# Design review: a minibinder for a Verrucomicrobiae rhodanese-like protein

The target was a rhodanese-like domain-containing protein from Verrucomicrobiae, possibly a single domain of it.

Target sequence: MWKMKYIIMIAAALILAGCPSNATTDSDVSSSSESDLTGKSSPPKHTKDALELIKKRIAKNEAILIDVREKDEWEDGHLQSATFLPLSILEEGPSNEAFIESVTKNLPKDKIIYCHCAAGGRVMPASAILHKLGYDIRPLKAGYKDLLKAGFNKASK

Starting binder, 67 residues in two helices: DFIYIFFKIYKEYYRYMKDFLYYIIYEIYYNNNLSPSKYKRYRKRYRKILRKIMRRFFFYFFILFFR

Backbone model:
Amino acid sequence: MWKMKYIIMIAAALILAGCPSNATTDSDVSSSSESDLTGKSSPPKHTKDALELIKKRIAKNEAILIDVREKDEWEDGHLQSATFLPLSILEEGPSNEAFIESVTKNLPKDKIIYCHCAAGGRVMPASAILHKLGYDIRPLKAGYKDLLKAGFNKASK
Amino acid sequence: DFIYIFFKIYKEYYRYMKDFLYYIIYEIYYNNNLSPSKYKRYRKRYRKILRKIMRRFFFYFFILFFR
Repeated sequence: MWKMKYIIMIAAALILAGCPSNATTDSDVSSSSESDLTGKSSPPKHTKDALELIKKRIAKNEAILIDVREKDEWEDGHLQSATFLPLSILEEGPSNEAFIESVTKNLPKDKIIYCHCAAGGRVMPASAILHKLGYDIRPLKAGYKDLLKAGFNKASK
Repeated sequence: DFIYIFFKIYKEYYRYMKDFLYYIIYEIYYNNNLSPSKYKRYRKRYRKILRKIMRRFFFYFFILFFR
């Protein structure tokens, strides 16, 4: 158990140590922090919506829930109320056939779309993609097992 | 039996660490205005590093249990 803490700490340290330390500053490109003047909104952060509210909205058909984990994770167990929409498909882009079938033709723009993954990490790039396309996407910090503990039902298959 | 449980535990921790990695890289990407291509390249690089490190620790723990 304590050795798993070291694995996590080492992985985090490697991520930090692998960050580009490029301080090469002479770029003719100025930072464009004011480019948001056109009304472009920031990508969503983890939603603060309570899990009980989320359950109510899904039950009332006011929201849907997508699972952005990959197929092997979905097959090992998934929520009954979730729709499979892996991050890999989202990252193929709007010209891709699987994206068109799963997103363009299938996702409602007039409902709240909650998304979850294993631990709240992959929902961030997933929600950025869908937010840019105009969806009301709300990423959950709670992962699959957290949602099970909160009373979301596991699918029988 | 023991090997099956060990692999199941390994898979679960890898999925959690991958999510943590994706969260950190996304925060770096957003806060530093990295290009989308740099973001994907760094994410892929660190995912490979994570997998390599976790395979090494999984292998060492496996050997310790079969001593």

The target's site centered on the Cys117–Gly120 loop and the following helix, including Arg122, Met124, Pro125 and Ala128. Around these lay acidic Asp72, Glu73, Asp76 and Glu91, along with Pro43, His46, Leu87 and Lys145. All structures and outcomes here were computed, and none was tested in the laboratory. A script chose the edits, which were always to the binder.

## Round 1: Tyr16Trp + Tyr23Ser + Phe61Glu

In the first helix, Tyr16 rested on target Ala119, and Tyr23 on target His46 and Met124. Phe61, in the second, had no lasting contact. Carrying these edits, the binder was greatly impaired in predicted binding, and the starting design stayed. No reliable complex emerged. Crowding by tryptophan or lost packing with serine could have been responsible.

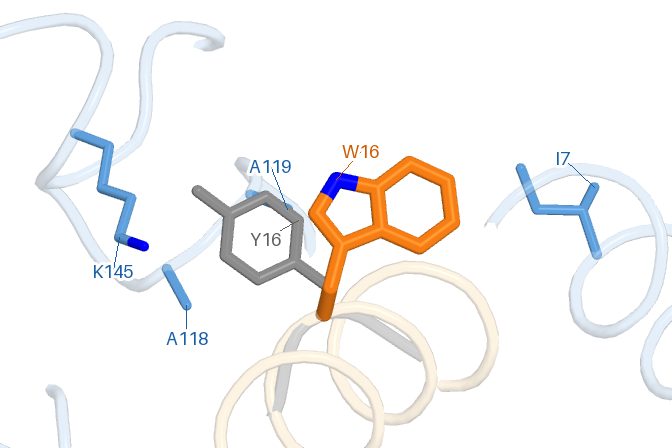
Tyr16Trp near target Ile7, Ala118, Ala119 and Lys145, with the old side chain gray, the new one orange and the target blue. Only one of the repeated predictions is pictured each time, with dashes for its possible hydrogen bonds; the text goes by what most predictions agree on, which may be fewer bonds.

## Round 2: Arg15Tyr + Tyr26Trp + Lys52Ile

Arg15 formed salt bridges with target Asp72 and Asp76 and lay against Glu73. Tyr26 covered target Met124, Pro125 and Ala128, while Lys52 had no steady partner. In complex with the target, the variant was predicted to bind more favorably than the starting design and became the best design so far.

Tyr15 hydrogen-bonded to target Asp72 and packed against it and Glu73, and binder Lys11 gained a salt bridge to Asp72 as the pose shifted. Trp26 kept the old contacts and reached target Pro43; Ile52 stayed clear. The larger ring plausibly covered the nonpolar patch better, though no edit was tested alone.

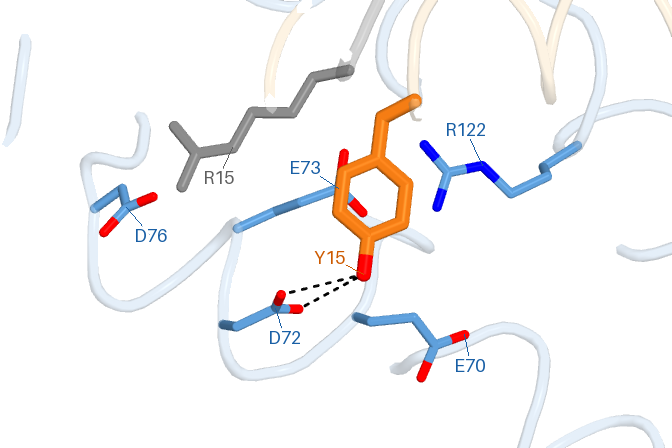
Arg15Tyr with target Glu70, Asp72, Glu73, Asp76 and Arg122.

## Round 3: Tyr22Pro + Asn31Arg + Tyr42Phe

Tyr22 lay against target Leu87, Gly121 and Arg122; Asn31 and Tyr42 had no regular contacts. Introducing the edits sharply lowered predicted affinity, and they were dropped. The binder could not be placed with confidence. Proline was the likeliest cause, since it removes the ring and cannot donate a helical backbone hydrogen bond.

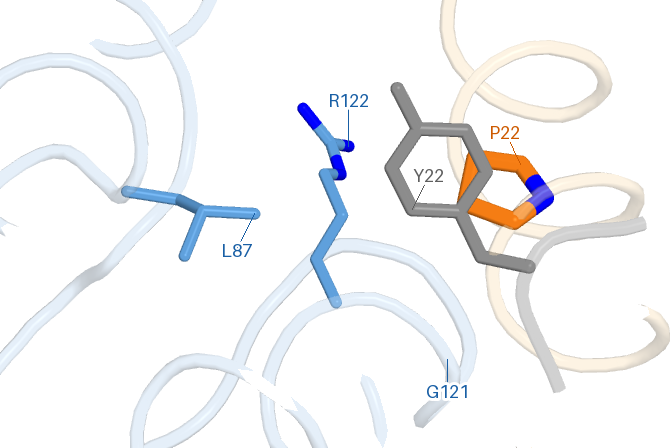
Tyr22Pro overlaid on the earlier pose, with target Leu87, Gly121 and Arg122.

## Round 4: Leu21Pro + Pro36His + Leu50Gln

Leu21 touched target Ile15, whereas Pro36 and Leu50, in the second helix, had no stable contacts. The edits strongly disfavored predicted binding and were discarded. No dependable pose was found. Another mid-helix proline may have distorted the main binding helix, and glutamine may have weakened the binder's internal packing.

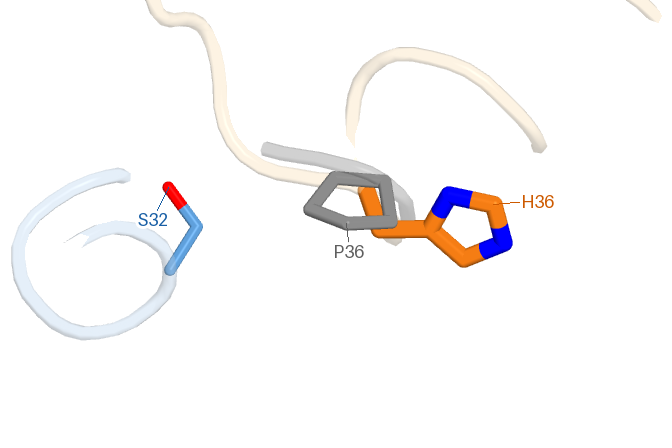
Pro36His overlaid on the earlier pose, with target Ser32.

## Round 5: Tyr13Leu + Tyr23Leu + Leu50Asp

Tyr13 touched target Trp2, Tyr23 met target His46 and Met124, and Leu50 had no steady partner. Placed in the best design so far, the edits shifted predicted binding very unfavorably and were not kept.

Leu13 and Asp50 made no lasting contact, and Leu23 settled against target Gly120 and Gly121 instead. The pose moved, breaking binder Lys11's bridge to target Asp72. Leucine, like serine, may have been too short to replace the ring at 23, although aspartate could also have destabilized the second helix.

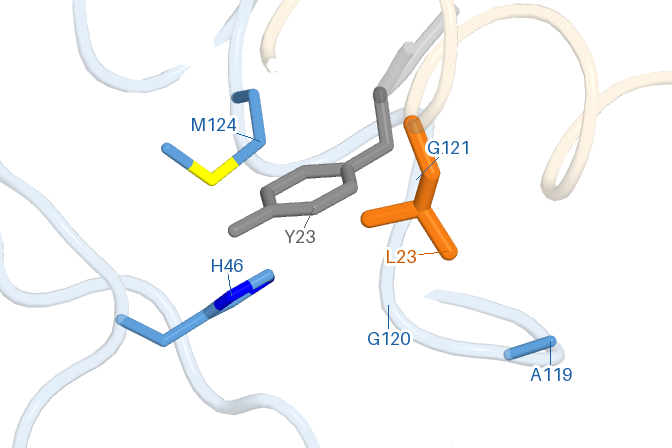
Tyr23Leu with target His46, Ala119, Gly120, Gly121 and Met124.

## Round 6: Asp19Ser + Pro36Gln + Leu50Gln

Asp19 nestled against the target's Cys117 loop, hydrogen-bonding to the backbone of Ala118, Ala119, Gly120 and Arg122 and forming a salt bridge with Arg122. Pro36 and Leu50 had no steady contacts. Swapped in, the edits severely impaired modelled binding and were rejected. The pose became uncertain. Backbone amides beside an arginine suit a negative charge, which serine lacks, but Leu50Gln was again a possible contributor.

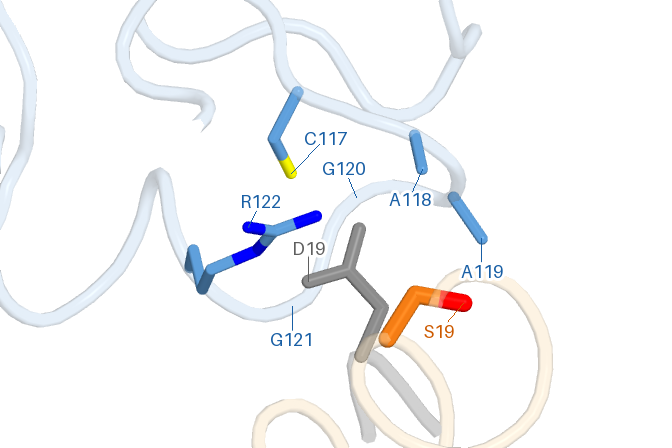
Asp19Ser overlaid on the earlier pose, with target Cys117 through Arg122.

## Round 7: Leu34Val + Lys38Asn + Arg43Ala

Leu34, in the connecting loop, had no regular contact. In the second helix, Lys38 touched target Val29 and Arg43 formed a salt bridge with target Glu91. Carrying these edits, the binder was predicted to bind far more weakly, so they were set aside. None of the new residues held a contact, and the pose shifted. Losing the Glu91 bridge was a plausible cause.

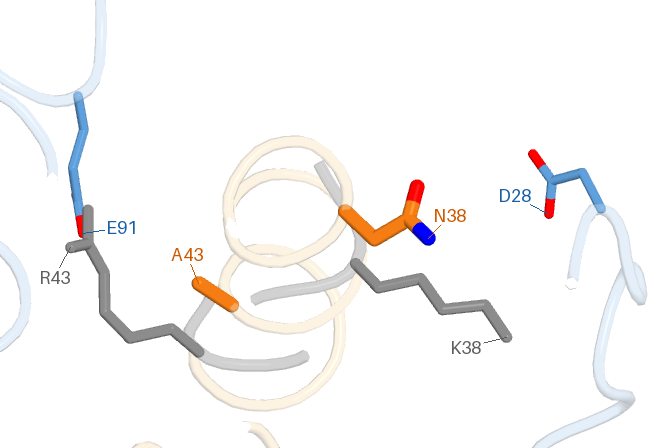
Lys38Asn + Arg43Ala, the old binder overlaid on the new pose, with target Asp28 and Glu91.

## Round 8: Tyr15Phe + Tyr23Gln + Arg43Ala

Tyr15 hydrogen-bonded to target Asp72 and lay against Glu73, Tyr23 met target His46 and Met124, and Arg43 paired with target Glu91. The variant was computed to bind far less favorably than the best design so far, which stayed. No trustworthy complex formed. A hydroxyl, an aromatic ring and a charge went together, so their separate costs were unknown.

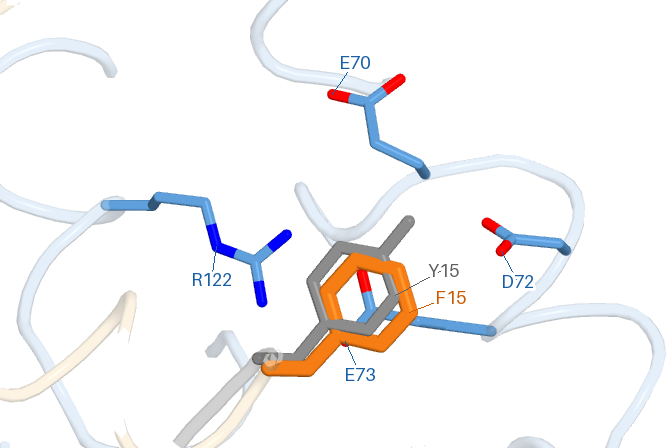
Tyr15Phe overlaid on the earlier pose, with target Glu70, Asp72, Glu73 and Arg122.

## Round 9: Tyr29Lys + Phe57Leu + Phe61Leu

Tyr29, late in the first helix, and Phe57 and Phe61, late in the second, had no persistent target contacts. Introducing the edits raised predicted affinity, and all were carried forward.

Lys29 stayed free, while Leu57 grazed target Ala11 and Leu61 target Ile7. In the shifted pose, binder Lys38 left target Val29 and binder Tyr39 left target Pro125. These contacts did not explain the gain; leucine and lysine may simply have suited the helices better.

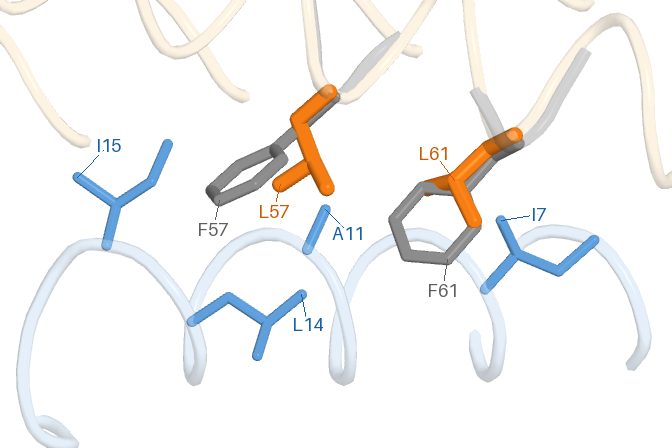
Phe57Leu + Phe61Leu, the old binder overlaid on the new pose, with target Ile7, Ala11, Leu14 and Ile15.

## Round 10: Ile9Glu + Tyr16Glu + Asn33Gly

Ile9 touched target Met4, Tyr16 brushed target Ala118, Ala119 and Lys145, and loop residue Asn33 had no steady partner. The edits heavily disfavored computed binding and were dropped.

Glu9 and Gly33 held no contacts, Glu16 only skimmed target Ala119, and binder Arg43 lost target Glu91 as the pose moved. Glutamate probably suited these largely nonpolar neighbors poorly, and glycine may have loosened the loop.

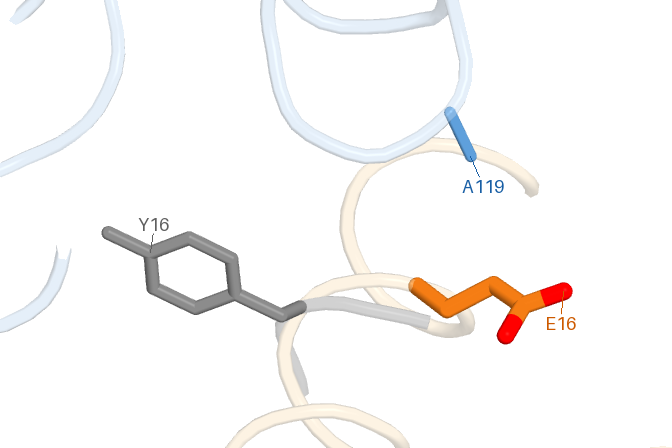
Tyr16Glu, the old binder overlaid on the new pose, with target Ala119.

## Round 11: Phe6Val + Trp26His + Ile53Met

Trp26 spanned target Pro43, Met124, Pro125 and Ala128. Ile53 grazed target Ile15, and Phe6 had no lasting contact. Placed in the best design so far, the edits shifted predicted binding unfavorably and were not kept.

His26 retained only target Met124 and Pro125, Met53 brushed target Leu14, and Val6 stayed clear. Binder Asp19 also exchanged a backbone partner, target Arg122, for Gly121. The smaller, more polar histidine probably matched the nonpolar patch less well.

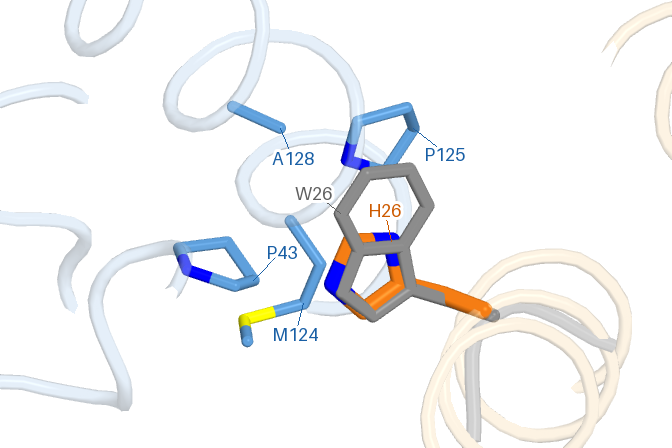
Trp26His, the old binder overlaid on the new pose, with target Pro43, Met124, Pro125 and Ala128.

## Round 12: Tyr16Trp + Asp19Glu + Tyr30His

Tyr16 lightly touched target Ala118, Ala119 and Lys145, Asp19 held the target's Cys117 loop and Arg122, and Tyr30 rested on target Pro43. Swapped in, the edits greatly impaired predicted binding and were discarded. No credible pose resulted. Glutamate kept the charge but may have been too long for the loop; Tyr16Trp, shared with round 1, was also suspect.

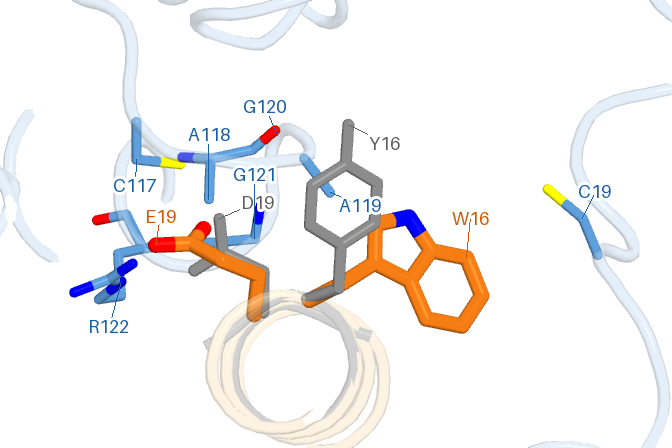
Asp19Glu + Tyr16Trp overlaid on the earlier pose, with target Cys19 and Cys117 through Arg122.

## Round 13: Phe7Lys + Pro36Glu + Arg67Ala

Phe7 in the first helix, Pro36 in the second and terminal Arg67 all lacked steady target contacts. Carrying these edits, the binder improved in predicted binding and became the best design so far.

The pose shifted, but the new residues made no lasting contacts either, leaving the gain unexplained by the interface. Glutamate's tolerance at 36 suggested that losing proline was not itself the problem in rounds 4 and 6.

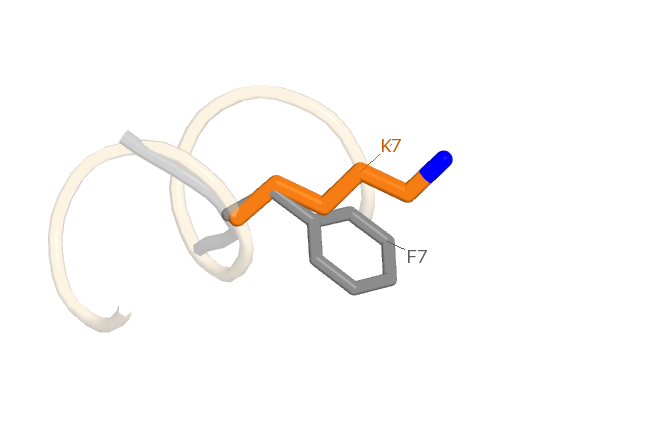
Phe7Lys, with no target residue near enough to draw.

## Round 14: Tyr16Glu + Tyr23Gln + Asn33Gly

Tyr16 rested on target Ala119, Tyr23 met target His46 and Met124, and Asn33 had no regular contact. The variant was predicted to bind far less favorably than the best design so far and was rejected. Its placement was unreliable. Each edit had appeared in an earlier setback, and replacing both tyrosines probably removed packing on either side of binder Asp19.

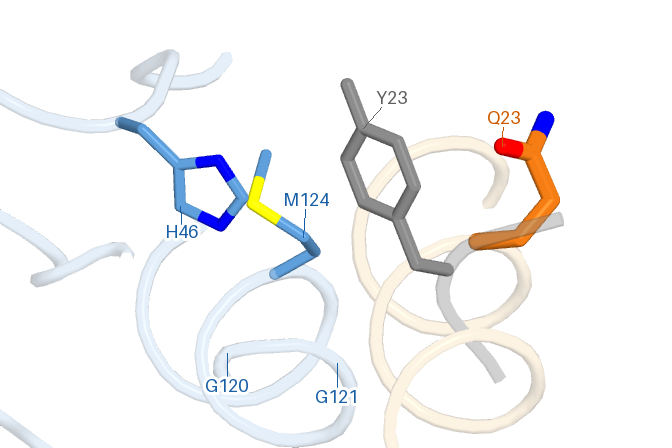
Tyr23Gln overlaid on the earlier pose, with target His46, Gly120, Gly121 and Met124.

## Round 15: Tyr13Met + Trp26Met + Tyr30Val

Tyr13 no longer had a steady contact. Trp26 covered target Pro43, Met124, Pro125 and Ala128, and Tyr30 also touched Pro43. Introducing the edits kept predicted affinity about the same, and the best design so far stayed.

Met26 retained all but target Ala128, Val30 still reached target Pro43, and Met13 stayed free. Together with round 11, this suggested that nonpolar coverage mattered more at 26 than an aromatic ring.

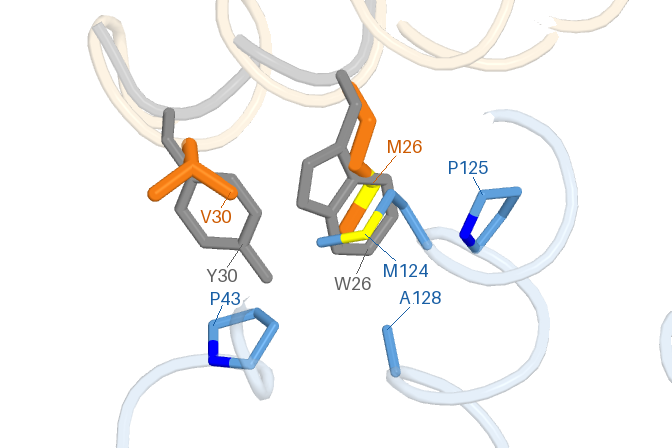
Trp26Met + Tyr30Val, the old binder overlaid on the new pose, with target Pro43, Met124, Pro125 and Ala128.

## Round 16: Asp19Val + Phe20Glu + Tyr30Lys

Asp19 engaged the target's Cys117 loop and Arg122, Phe20 had no stable contact, and Tyr30 lay on target Pro43. The edits strongly disfavored predicted binding and were dropped. No convincing complex appeared. Valine can form neither aspartate's hydrogen bonds nor its salt bridge, a likely cause, though both added charges may have contributed.

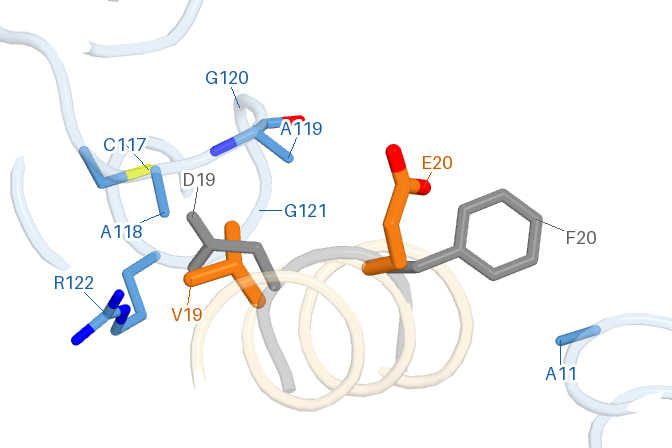
Asp19Val + Phe20Glu overlaid on the earlier pose, with target Ala11 and Cys117 through Arg122.

## What the target wants from a binder

The best design overall came from round 13 and carried Phe7Lys + Arg15Tyr + Tyr26Trp + Tyr29Lys + Pro36Glu + Lys52Ile + Phe57Leu + Phe61Leu + Arg67Ala. It had a confidently modelled interface and was predicted to bind far better than the start.

Final sequence: DFIYIFKKIYKEYYYYMKDFLYYIIWEIKYNNNLSESKYKRYRKRYRKILRIIMRRLFFYLFILFFA

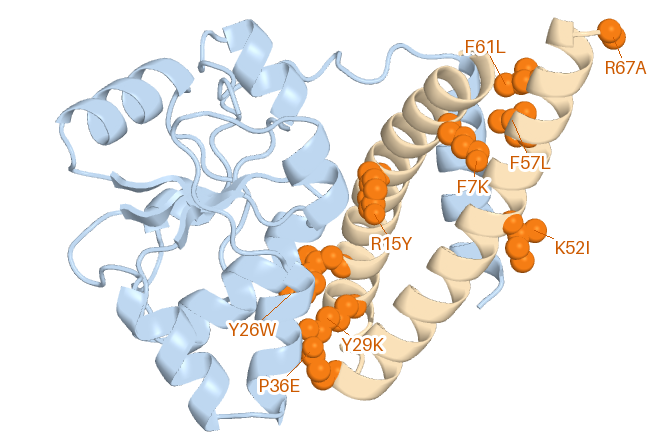
The final complex, target pale blue and binder pale orange, with side chains changed from the start as orange spheres.

The predictions favored an unbroken first helix placing Asp19 against the target's Cys117 loop and Arg122. They favored binder tyrosines around it: Tyr16 on target Ala119, Tyr22 on target Leu87, Gly121 and Arg122, and Tyr23 on target His46 and Met124. Position 26 suited a large nonpolar side chain over target Pro43, Met124 and Pro125, with methionine apparently able to replace tryptophan. Tyrosine or valine served at 30.

At the edges, the favored design paired binder Lys11 with target Asp72 and Asp76, binder Tyr15 with target Asp72 and Glu73, binder Glu12 with target Lys145, and binder Arg43 with target Glu91. Binder Met17 packed against target Ala11 and Ile15.

Because edits always came in groups, the cautions remained inferences. The predictions argued against replacing binder Asp19, even with glutamate, or Tyr23, and against tryptophan or glutamate at 16, proline at 21 or 22, histidine at 26, alanine at 43 and polar residues at 50.